# Reading a minibinder interface on a LytR/AlgR response regulator

The starting design is a helical minibinder of 79 residues, set against a LytR/AlgR family response regulator transcription factor from Cytophagales.

Target sequence: MKLKCLIVDDEPNAVLLLESYIKRLPYLSLQKSCYNGIEVLDFLKNNAVDLILLDINMPMLNGMDLSSTISDQVGIIFTTAYSEYAVESYERNAIDYLLKPITFVRFQKALSLLNTEKPQINQTTSESVDWLYIKSGTEFIRIEFDDILFVKGEREYISIHTISKKHLIYKRMKEIENQLPSNFCRVHQSFIVNLTKIDKVIQNNITIGKAHIPISQSYKAAFLKRIEKYLL

Starting binder: SNKEILGLFLQEIEEAAEENDVEEIKELIDIILKIIKRSKDKSEDKKYVIEALEEILRDNEFEEDVKEILRDFMDALRQ

Predicted starting complex, target first:
Amino acid sequence: MKLKCLIVDDEPNAVLLLESYIKRLPYLSLQKSCYNGIEVLDFLKNNAVDLILLDINMPMLNGMDLSSTISDQVGIIFTTAYSEYAVESYERNAIDYLLKPITFVRFQKALSLLNTEKPQINQTTSESVDWLYIKSGTEFIRIEFDDILFVKGEREYISIHTISKKHLIYKRMKEIENQLPSNFCRVHQSFIVNLTKIDKVIQNNITIGKAHIPISQSYKAAFLKRIEKYLL
Amino acid sequence: SNKEILGLFLQEIEEAAEENDVEEIKELIDIILKIIKRSKDKSEDKKYVIEALEEILRDNEFEEDVKEILRDFMDALRQ
Repeated sequence: MKLKCLIVDDEPNAVLLLESYIKRLPYLSLQKSCYNGIEVLDFLKNNAVDLILLDINMPMLNGMDLSSTISDQVGIIFTTAYSEYAVESYERNAIDYLLKPITFVRFQKALSLLNTEKPQINQTTSESVDWLYIKSGTEFIRIEFDDILFVKGEREYISIHTISKKHLIYKRMKEIENQLPSNFCRVHQSFIVNLTKIDKVIQNNITIGKAHIPISQSYKAAFLKRIEKYLL
Repeated sequence: SNKEILGLFLQEIEEAAEENDVEEIKELIDIILKIIKRSKDKSEDKKYVIEALEEILRDNEFEEDVKEILRDFMDALRQ
């Protein structure tokens, strides 16, 4: 059974992005894209939905608003241009908060929370672990996230480059990207870097230790925005 | 500038191209054209998209019909 979704955002390009993401997920069915609060209220009068993707900065909906008129059975994922620190204080029923521009991987991660017990609103309760396990031959090897310098994609494999050694595993880049914490950033179809390990960035290249990692054009703007908040 | 959101759609084009999903590529192209049409800086956004597509074509081995669609898109942007 498909989950019925509503997009609520007054920015047309944000709507286009979320529409394309929903189309790719066969368990979702987009019911309507609403560009203002009147459209939302009119639609909800006669229609039930399972999920609302809601832009926080729609003033008509803010102060009343939407949470007081919506069944507790409806999941809400907020979207925002604001920093995540400000967002955590707005809504106790939210499944997740997504900072624009929203990546597909981040969108999928938010959706994975729909089938869990309700999280508490003023904290993103996660069991934060600092490691993952990989299977290497007959062994399971624990890799600390802080030891990972970068991940490189091959066609059928990825290589996890740590401080001490390289681990080759049979996985796709999207699979590992989904499991890595927020200090990791994809910079190329074949590279994910640990932002905390970057030594320098020159034009389209990242240096981490002796490694030189290219930044492709389609990833460059998002990458630069990610590091901007750490610049003096 | 729309570079962040255009980048996200260009990443999806690269993925669809690797999968030879011609219909998805065409749909993503239509979305990018809508974004450019609304843009306050069309010339800059066109340049960004063209440069990204040139890089994508240079760095990958795609089927010929995929290459043709992407080249036709770049040619349309240059006009």

The structures here are computed, so every effect on binding is a prediction and not a measurement.

The binder's first helix supplies much of the interface. Its Ile5, Leu8 and Phe9 lie against target Asn13, Leu17 and Pro101, while its Glu12 and Glu15 pair with target Arg24 and Lys174. The second helix runs past target Pro12, Leu16 and Lys23, and the third meets target Ser216 and Gln217.

Each variant makes substitutions in the binder and is compared with the working design, the best so far.

## 1. Glu12 to Gln, Glu24 to Tyr, Ile35 to Leu

Binder Glu12 forms a salt bridge with target Arg24, Ile35 rests on target Asn13, and Glu24 has no stable partner. Predicted affinity falls sharply relative to the working design, which is kept.

The variant cannot be placed reliably on the target. Neutral glutamine gives up the charge pairing, a plausible cost, but any of the three substitutions could be responsible.

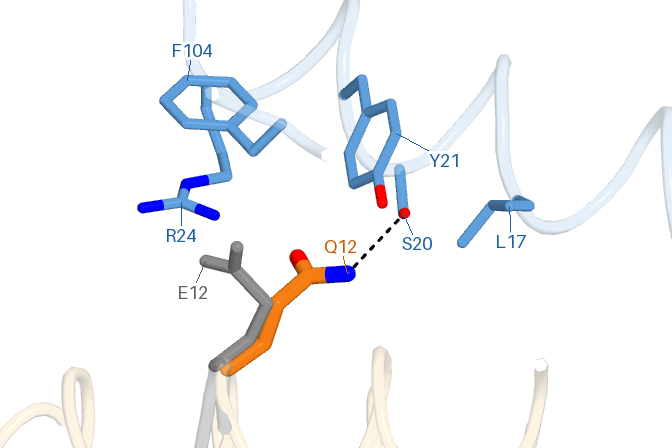
Glu12 to Gln near target Tyr21, Arg24 and Phe104, with the old side chain gray, the new one orange and target residues blue. Only one of the repeated predictions is pictured each time, with dashes for its possible hydrogen bonds; the text goes by what most predictions agree on, which may be fewer bonds.

## 2. Lys3 to Glu, Phe9 to Leu

Binder Lys3 grazes target Ala221, and Phe9 lies against target Leu17 and Ser20. Versus the working design, this variant is predicted to be the stronger binder, and both substitutions carry forward.

Glu3 remains peripheral, while Leu9 touches only target Leu17. Binder Glu12 gains a hydrogen bond to target Ser20 and contact with target Tyr21. The smaller leucine may let the helix settle closer, although its effect is not isolated.

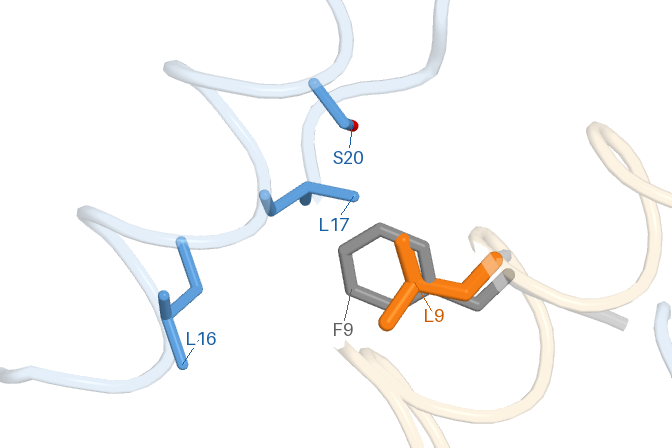
Phe9 to Leu beside target Leu16, Leu17 and Ser20.

## 3. Leu9 to Tyr, Glu15 to Ala, Glu24 to Tyr

Binder Leu9 contacts target Leu17, Glu15 bridges target Arg24 and Lys174, and Glu24 brushes target Arg24. These changes seem to hurt predicted binding badly, and are dropped.

No dependable binding arrangement emerges. Removing two acids near basic target residues may be costly, as may returning a large ring to position 9.

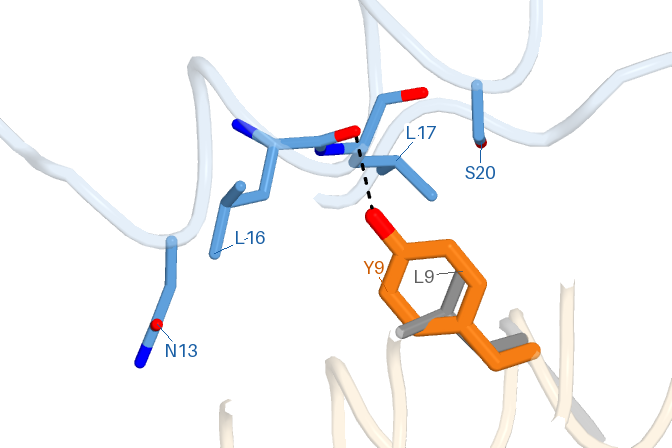
Leu9 to Tyr near target Asn13, Leu16, Leu17 and Ser20.

## 4. Glu12 to Arg, Glu14 to Gln, Lys34 to Arg

Binder Glu12 engages target Ser20, Tyr21 and Arg24. Glu14 lies on target Gln189, and Lys34 on target Leu16. Together, the substitutions greatly weaken predicted binding and are not kept.

The binder's position becomes uncertain. An arginine at position 12 would face target Arg24, so repulsion is a likely contributor. Both variants that remove this acid fare poorly, though neither tests it alone.

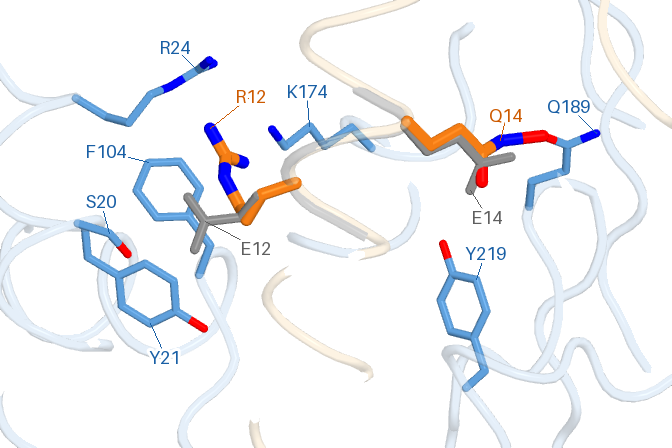
Glu12 to Arg and Glu14 to Gln, with target Tyr21, Arg24, Lys174 and Gln189.

## 5. Gln11 to Arg

Binder Gln11 hydrogen-bonds to the backbone of target Ser218 and rests against target Tyr219. If this substitution goes ahead, the working design is expected to be much the better binder, so it stays.

This single change is enough to leave the complex without a well-defined arrangement. The site probably has trouble accommodating arginine's length, its positive charge, or both.

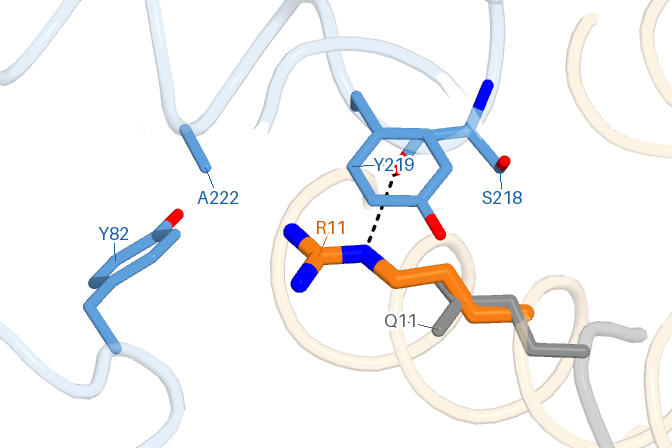
Gln11 to Arg near target Tyr82, Ser218 and Tyr219.

## 6. Leu8 to Pro

Binder Leu8, in the first helix, sits against target Leu17, Pro101 and Thr103. The binder carrying proline here is predicted to outperform the working design, and replaces it.

Pro8 touches target Leu17, Pro101 and Ile102. Binder Ile5 gains target Ala14 and Leu17, while Glu12 trades target Ser20 and Tyr21 for Phe104. Proline usually disrupts helices because it lacks a backbone NH. Here its compact ring may allow the helix to reseat favorably.

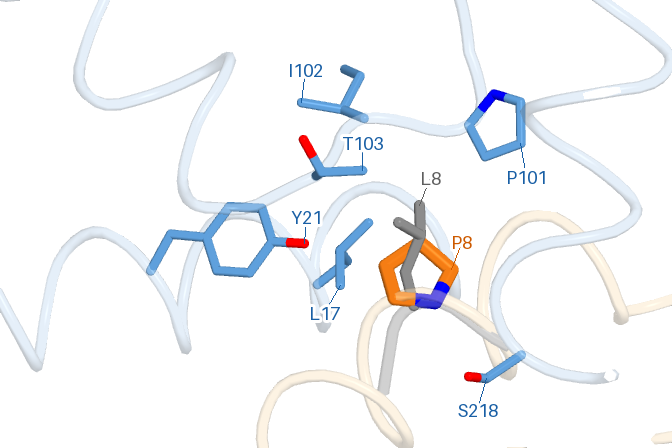
Leu8 to Pro among target Leu17, Pro101, Ile102 and Thr103.

## 7. Glu51 to Lys

Binder Glu51, in the third helix, hydrogen-bonds to target Gln217. Predicted affinity is roughly maintained after the substitution, and the working design is unchanged.

Lys51 lies against target Gln217 without that bond, and binder Glu19 loses a salt bridge to target Arg172. With a neutral partner, position 51 apparently tolerates either charge.

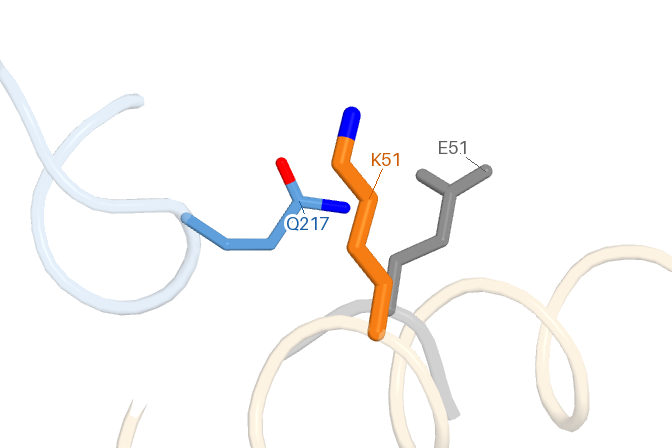
Glu51 to Lys beside target Gln217.

## 8. Leu28 to Tyr, Ile31 to Thr, Glu51 to Lys

Binder Leu28 has no regular target contact, Ile31 skims target Leu16 and Ser20, and Glu51 bonds to target Gln217. In the model, this variant is probably a stronger binder than the working design, and all three substitutions are adopted.

Tyr28 reaches target Ser20 and Arg24, hydrogen-bonding to the arginine. Thr31 settles on target Leu16, as does binder Lys34, and Lys51 rests on target Gln217. Since Lys51 alone makes little difference, the gain probably comes from the second helix, where tyrosine offers both a broad ring and a polar tip.

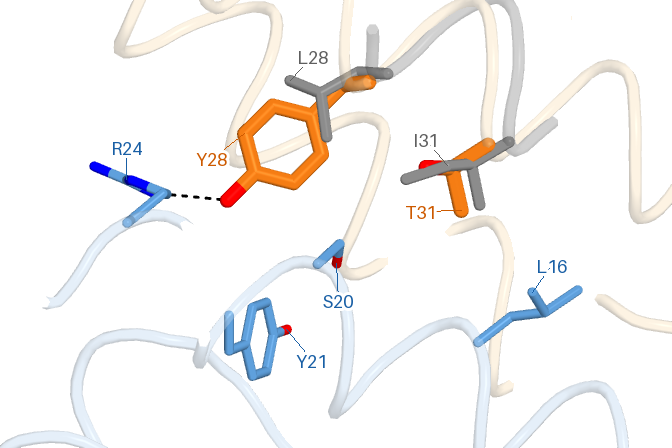
Leu28 to Tyr and Ile31 to Thr facing target Leu16, Ser20 and Arg24.

## 9. Glu27 to Asp

Binder Glu27 lies along target Lys23 and forms a salt bridge with it. Shortening this side chain seems to help predicted binding, and Asp27 joins the working design.

Aspartate keeps the bridge but loses the additional packing. The contacts alone do not explain the gain, though a shorter acid may give up less flexibility on pairing.

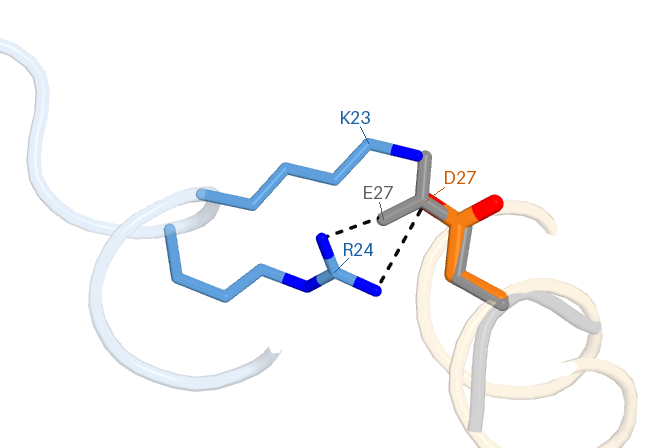
Glu27 to Asp near target Lys23 and Arg24.

## 10. Glu24 to Asp

Binder Glu24 now rests against target Arg24. The substitution has essentially no effect on predicted binding, so glutamate stays.

Asp24 forms a salt bridge with that arginine. The exchange of packing for charge pairing appears about even, suggesting that either acid suits this position.

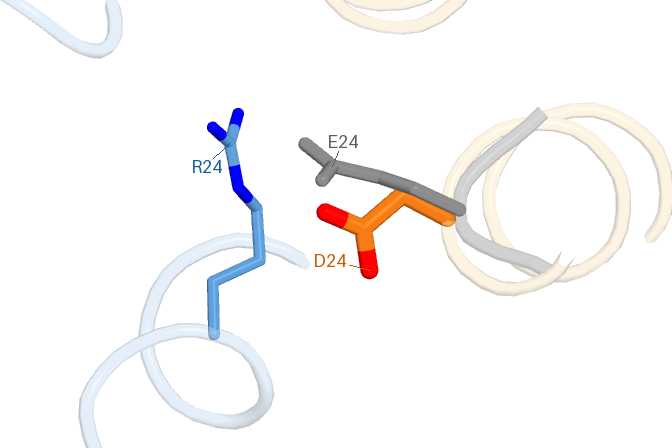
Glu24 to Asp beside target Arg24.

## 11. Gly7 to Leu, Tyr48 to His

Binder Gly7 just reaches target Ser218, while Tyr48 lies against target Gln217 and hydrogen-bonds to its backbone. With these substitutions, the variant is expected to bind far less well than the working design, which is retained.

The model finds no trustworthy placement. Leucine may crowd a spot where glycine allows close approach, and histidine may be too short to preserve tyrosine's bond. The two effects cannot be separated.

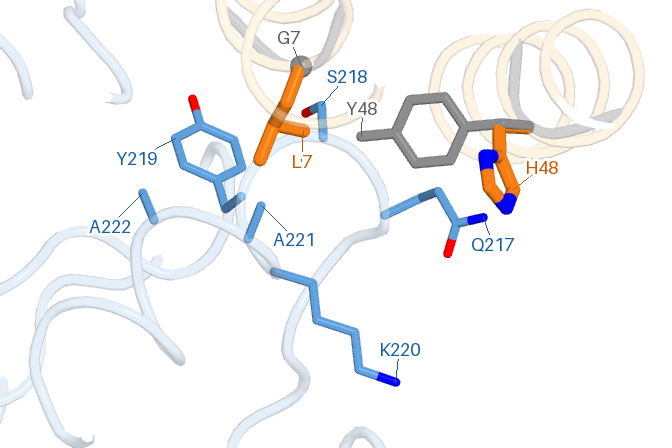
Tyr48 to His and Gly7 to Leu, laid onto the earlier design's pose near target Gln217, Ser218 and Ala221.

## 12. Glu19 to Asp

Binder Glu19 has no persistent target partner in the working design. The binder carrying aspartate here about matches that design in predicted binding, and is not adopted.

Asp19 forms a salt bridge with target Arg172. Such a pair can add little overall, perhaps because both charges already interact well with water.

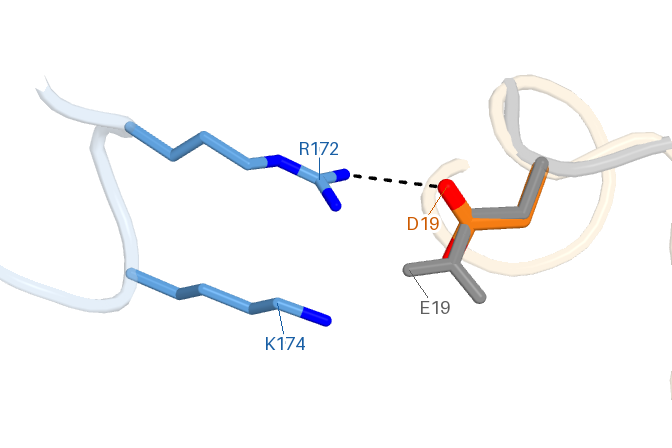
Glu19 to Asp near target Arg172 and Lys174.

## 13. Glu4 to Met, Glu18 to Gln

Binder Glu4 touches target Pro101 and pairs with target Lys225, while Glu18 hydrogen-bonds to target Gln189. Predicted affinity decreases relative to the working design, and both glutamates stay.

Met4 lies against target Pro101, Ala221 and Lys225, and Gln18 keeps its hydrogen bond. Extra packing may not repay the lost salt bridge, or removing two negative charges may weaken attraction to this basic surface.

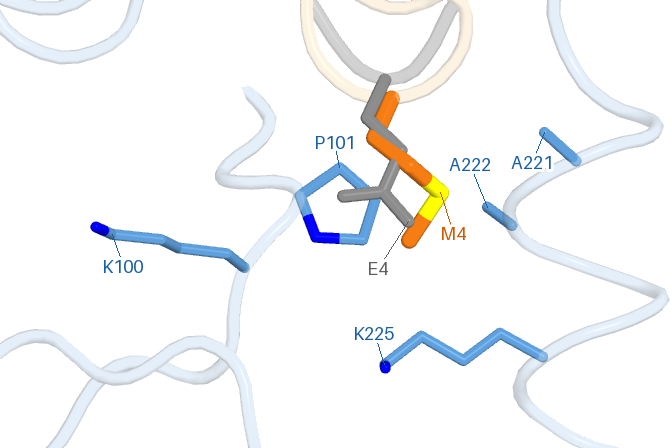
Glu4 to Met near target Pro101, Ala221 and Lys225.

## 14. Asp59 to Asn

Binder Asp59, in a loop, hydrogen-bonds to target His188. Versus the working design, the asparagine variant is predicted to be the weaker binder, and is set aside.

Asn59 only grazes target His188 and Gln189. The bridge from binder Glu4 to target Lys225 also disappears, as does the contact of binder Ala52 with target Gln217. These two side chains are similar in size, so the carboxylate is probably the better partner for histidine.

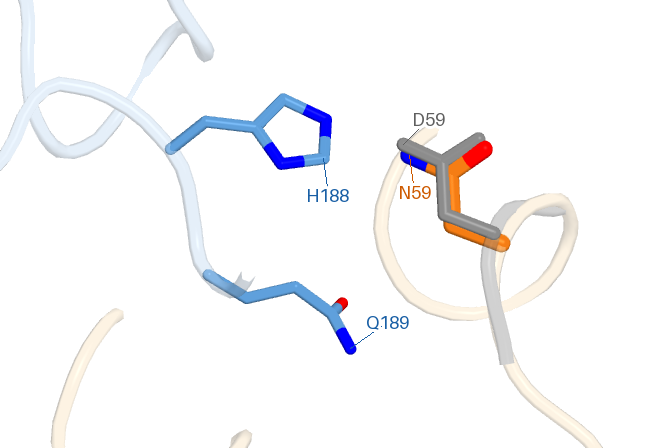
Asp59 to Asn beside target His188 and Gln189.

## 15. Leu9 to Ile, Leu10 to Tyr, Glu14 to Asp

Binder Leu9 contacts target Leu17, Leu10 lightly touches target Ser218, and Glu14 rests on target Gln189. The combination seems to hurt predicted binding severely and is discarded.

Ile9 keeps its partner and Tyr10 presses against target Ser218, but Asp14 scarcely reaches target Gln189. Binder Glu18 and Tyr48 lose their hydrogen bonds to the target. The branched isoleucine or bulky tyrosine may shift the binder, though neither is tested alone.

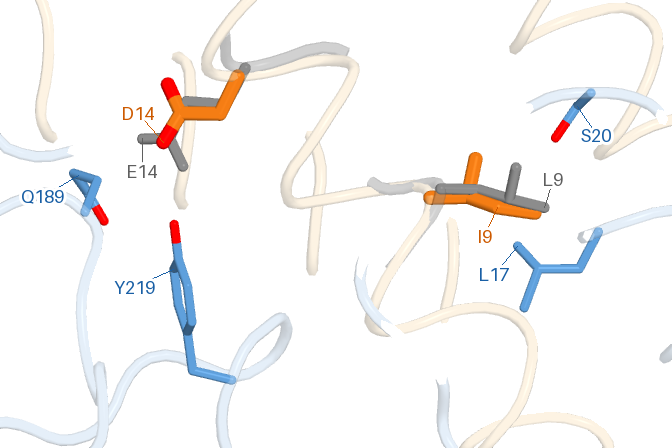
Leu9 to Ile and Glu14 to Asp, with target Leu17, Ser20, Gln189 and Tyr219.

## 16. Glu14 to Asp, Arg38 to Ala, Asn60 to Arg

Binder Glu14 touches target Gln189, Asn60 hydrogen-bonds to it, and Arg38 lies against target Pro12. The substitutions have little net effect on predicted binding, and the working design stands.

Asp14 and Arg60 both contact target Gln189, while Ala38 has no steady partner. Unless the effects cancel, these positions are forgiving, and Asp14 is unlikely to explain the previous variant's drop by itself.

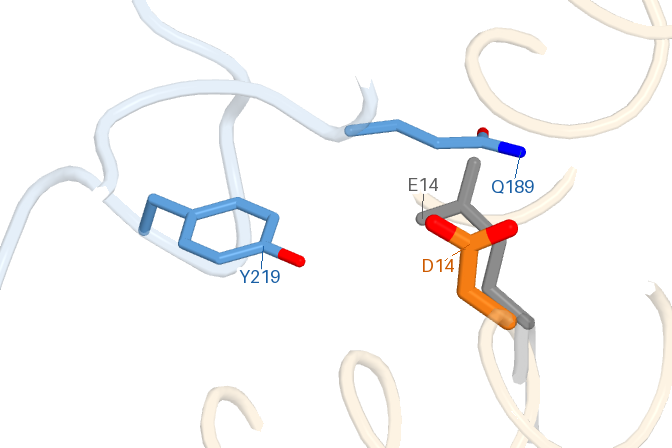
Glu14 to Asp near target Gln189 and Tyr219.

## 17. Gln11 to Ala, Glu19 to Asp, Glu61 to Tyr

Binder Gln11 bonds to the backbone of target Ser218 and touches target Tyr219. Glu19 and Glu61 lack stable partners. With these substitutions in place, the working design is expected to be outperformed, and all three carry forward.

Ala11 keeps the contact with target Tyr219, Asp19 bridges target Arg172 and Lys174, and Tyr61 lies against target Arg155. Asp19 alone makes little difference, so the small alanine or the new aromatic contact may matter more. The hydrogen bond from Gln11 appears dispensable in this setting.

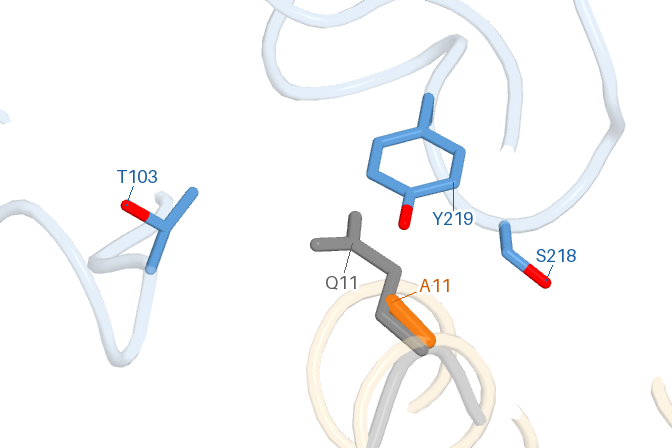
Gln11 to Ala near target Thr103, Ser218 and Tyr219.

## What the target favors

Variant 17 is the best design overall, with a confidently modelled interface and much stronger predicted binding than the start.

Final binder: SNEEILGPLLAEIEEAAEDNDVEEIKDYIDTILKIIKRSKDKSEDKKYVIKALEEILRDNYFEEDVKEILRDFMDALRQ

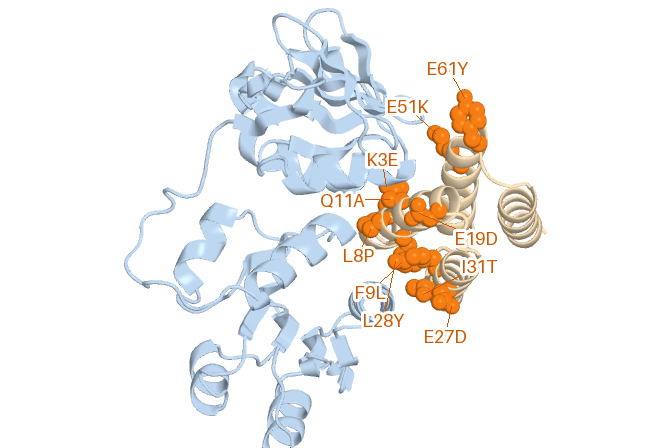
The final complex, with the target pale blue, the binder pale orange and side chains that differ from the start as orange spheres.

The predictions favor compact side chains along the binder's first helix: Ile5 and Leu9 against target Leu17, proline at position 8, and Ala11 against target Tyr219. Binder tyrosines extend the interface, with Tyr28 at target Ser20 and Arg24, Tyr48 at target Gln217, and Tyr61 at target Arg155. Of these choices, only Pro8 is supported by a substitution made alone.

The modelled target also favors acids opposite its basic residues: binder Glu12 for target Arg24, Glu15 for target Arg186, and Asp27 for target Lys23. Binder Asp59 is worth keeping, while position 51 accepts either charge and positions 19 and 24 accept either acid.

The clearest things to avoid are arginine at binder position 11 and asparagine at 59. Combined substitutions also argue, less firmly, against removing the acids at 4, 12, 15, 18 and 24, adding bulk at 7, 9 or 10, or shortening Tyr48.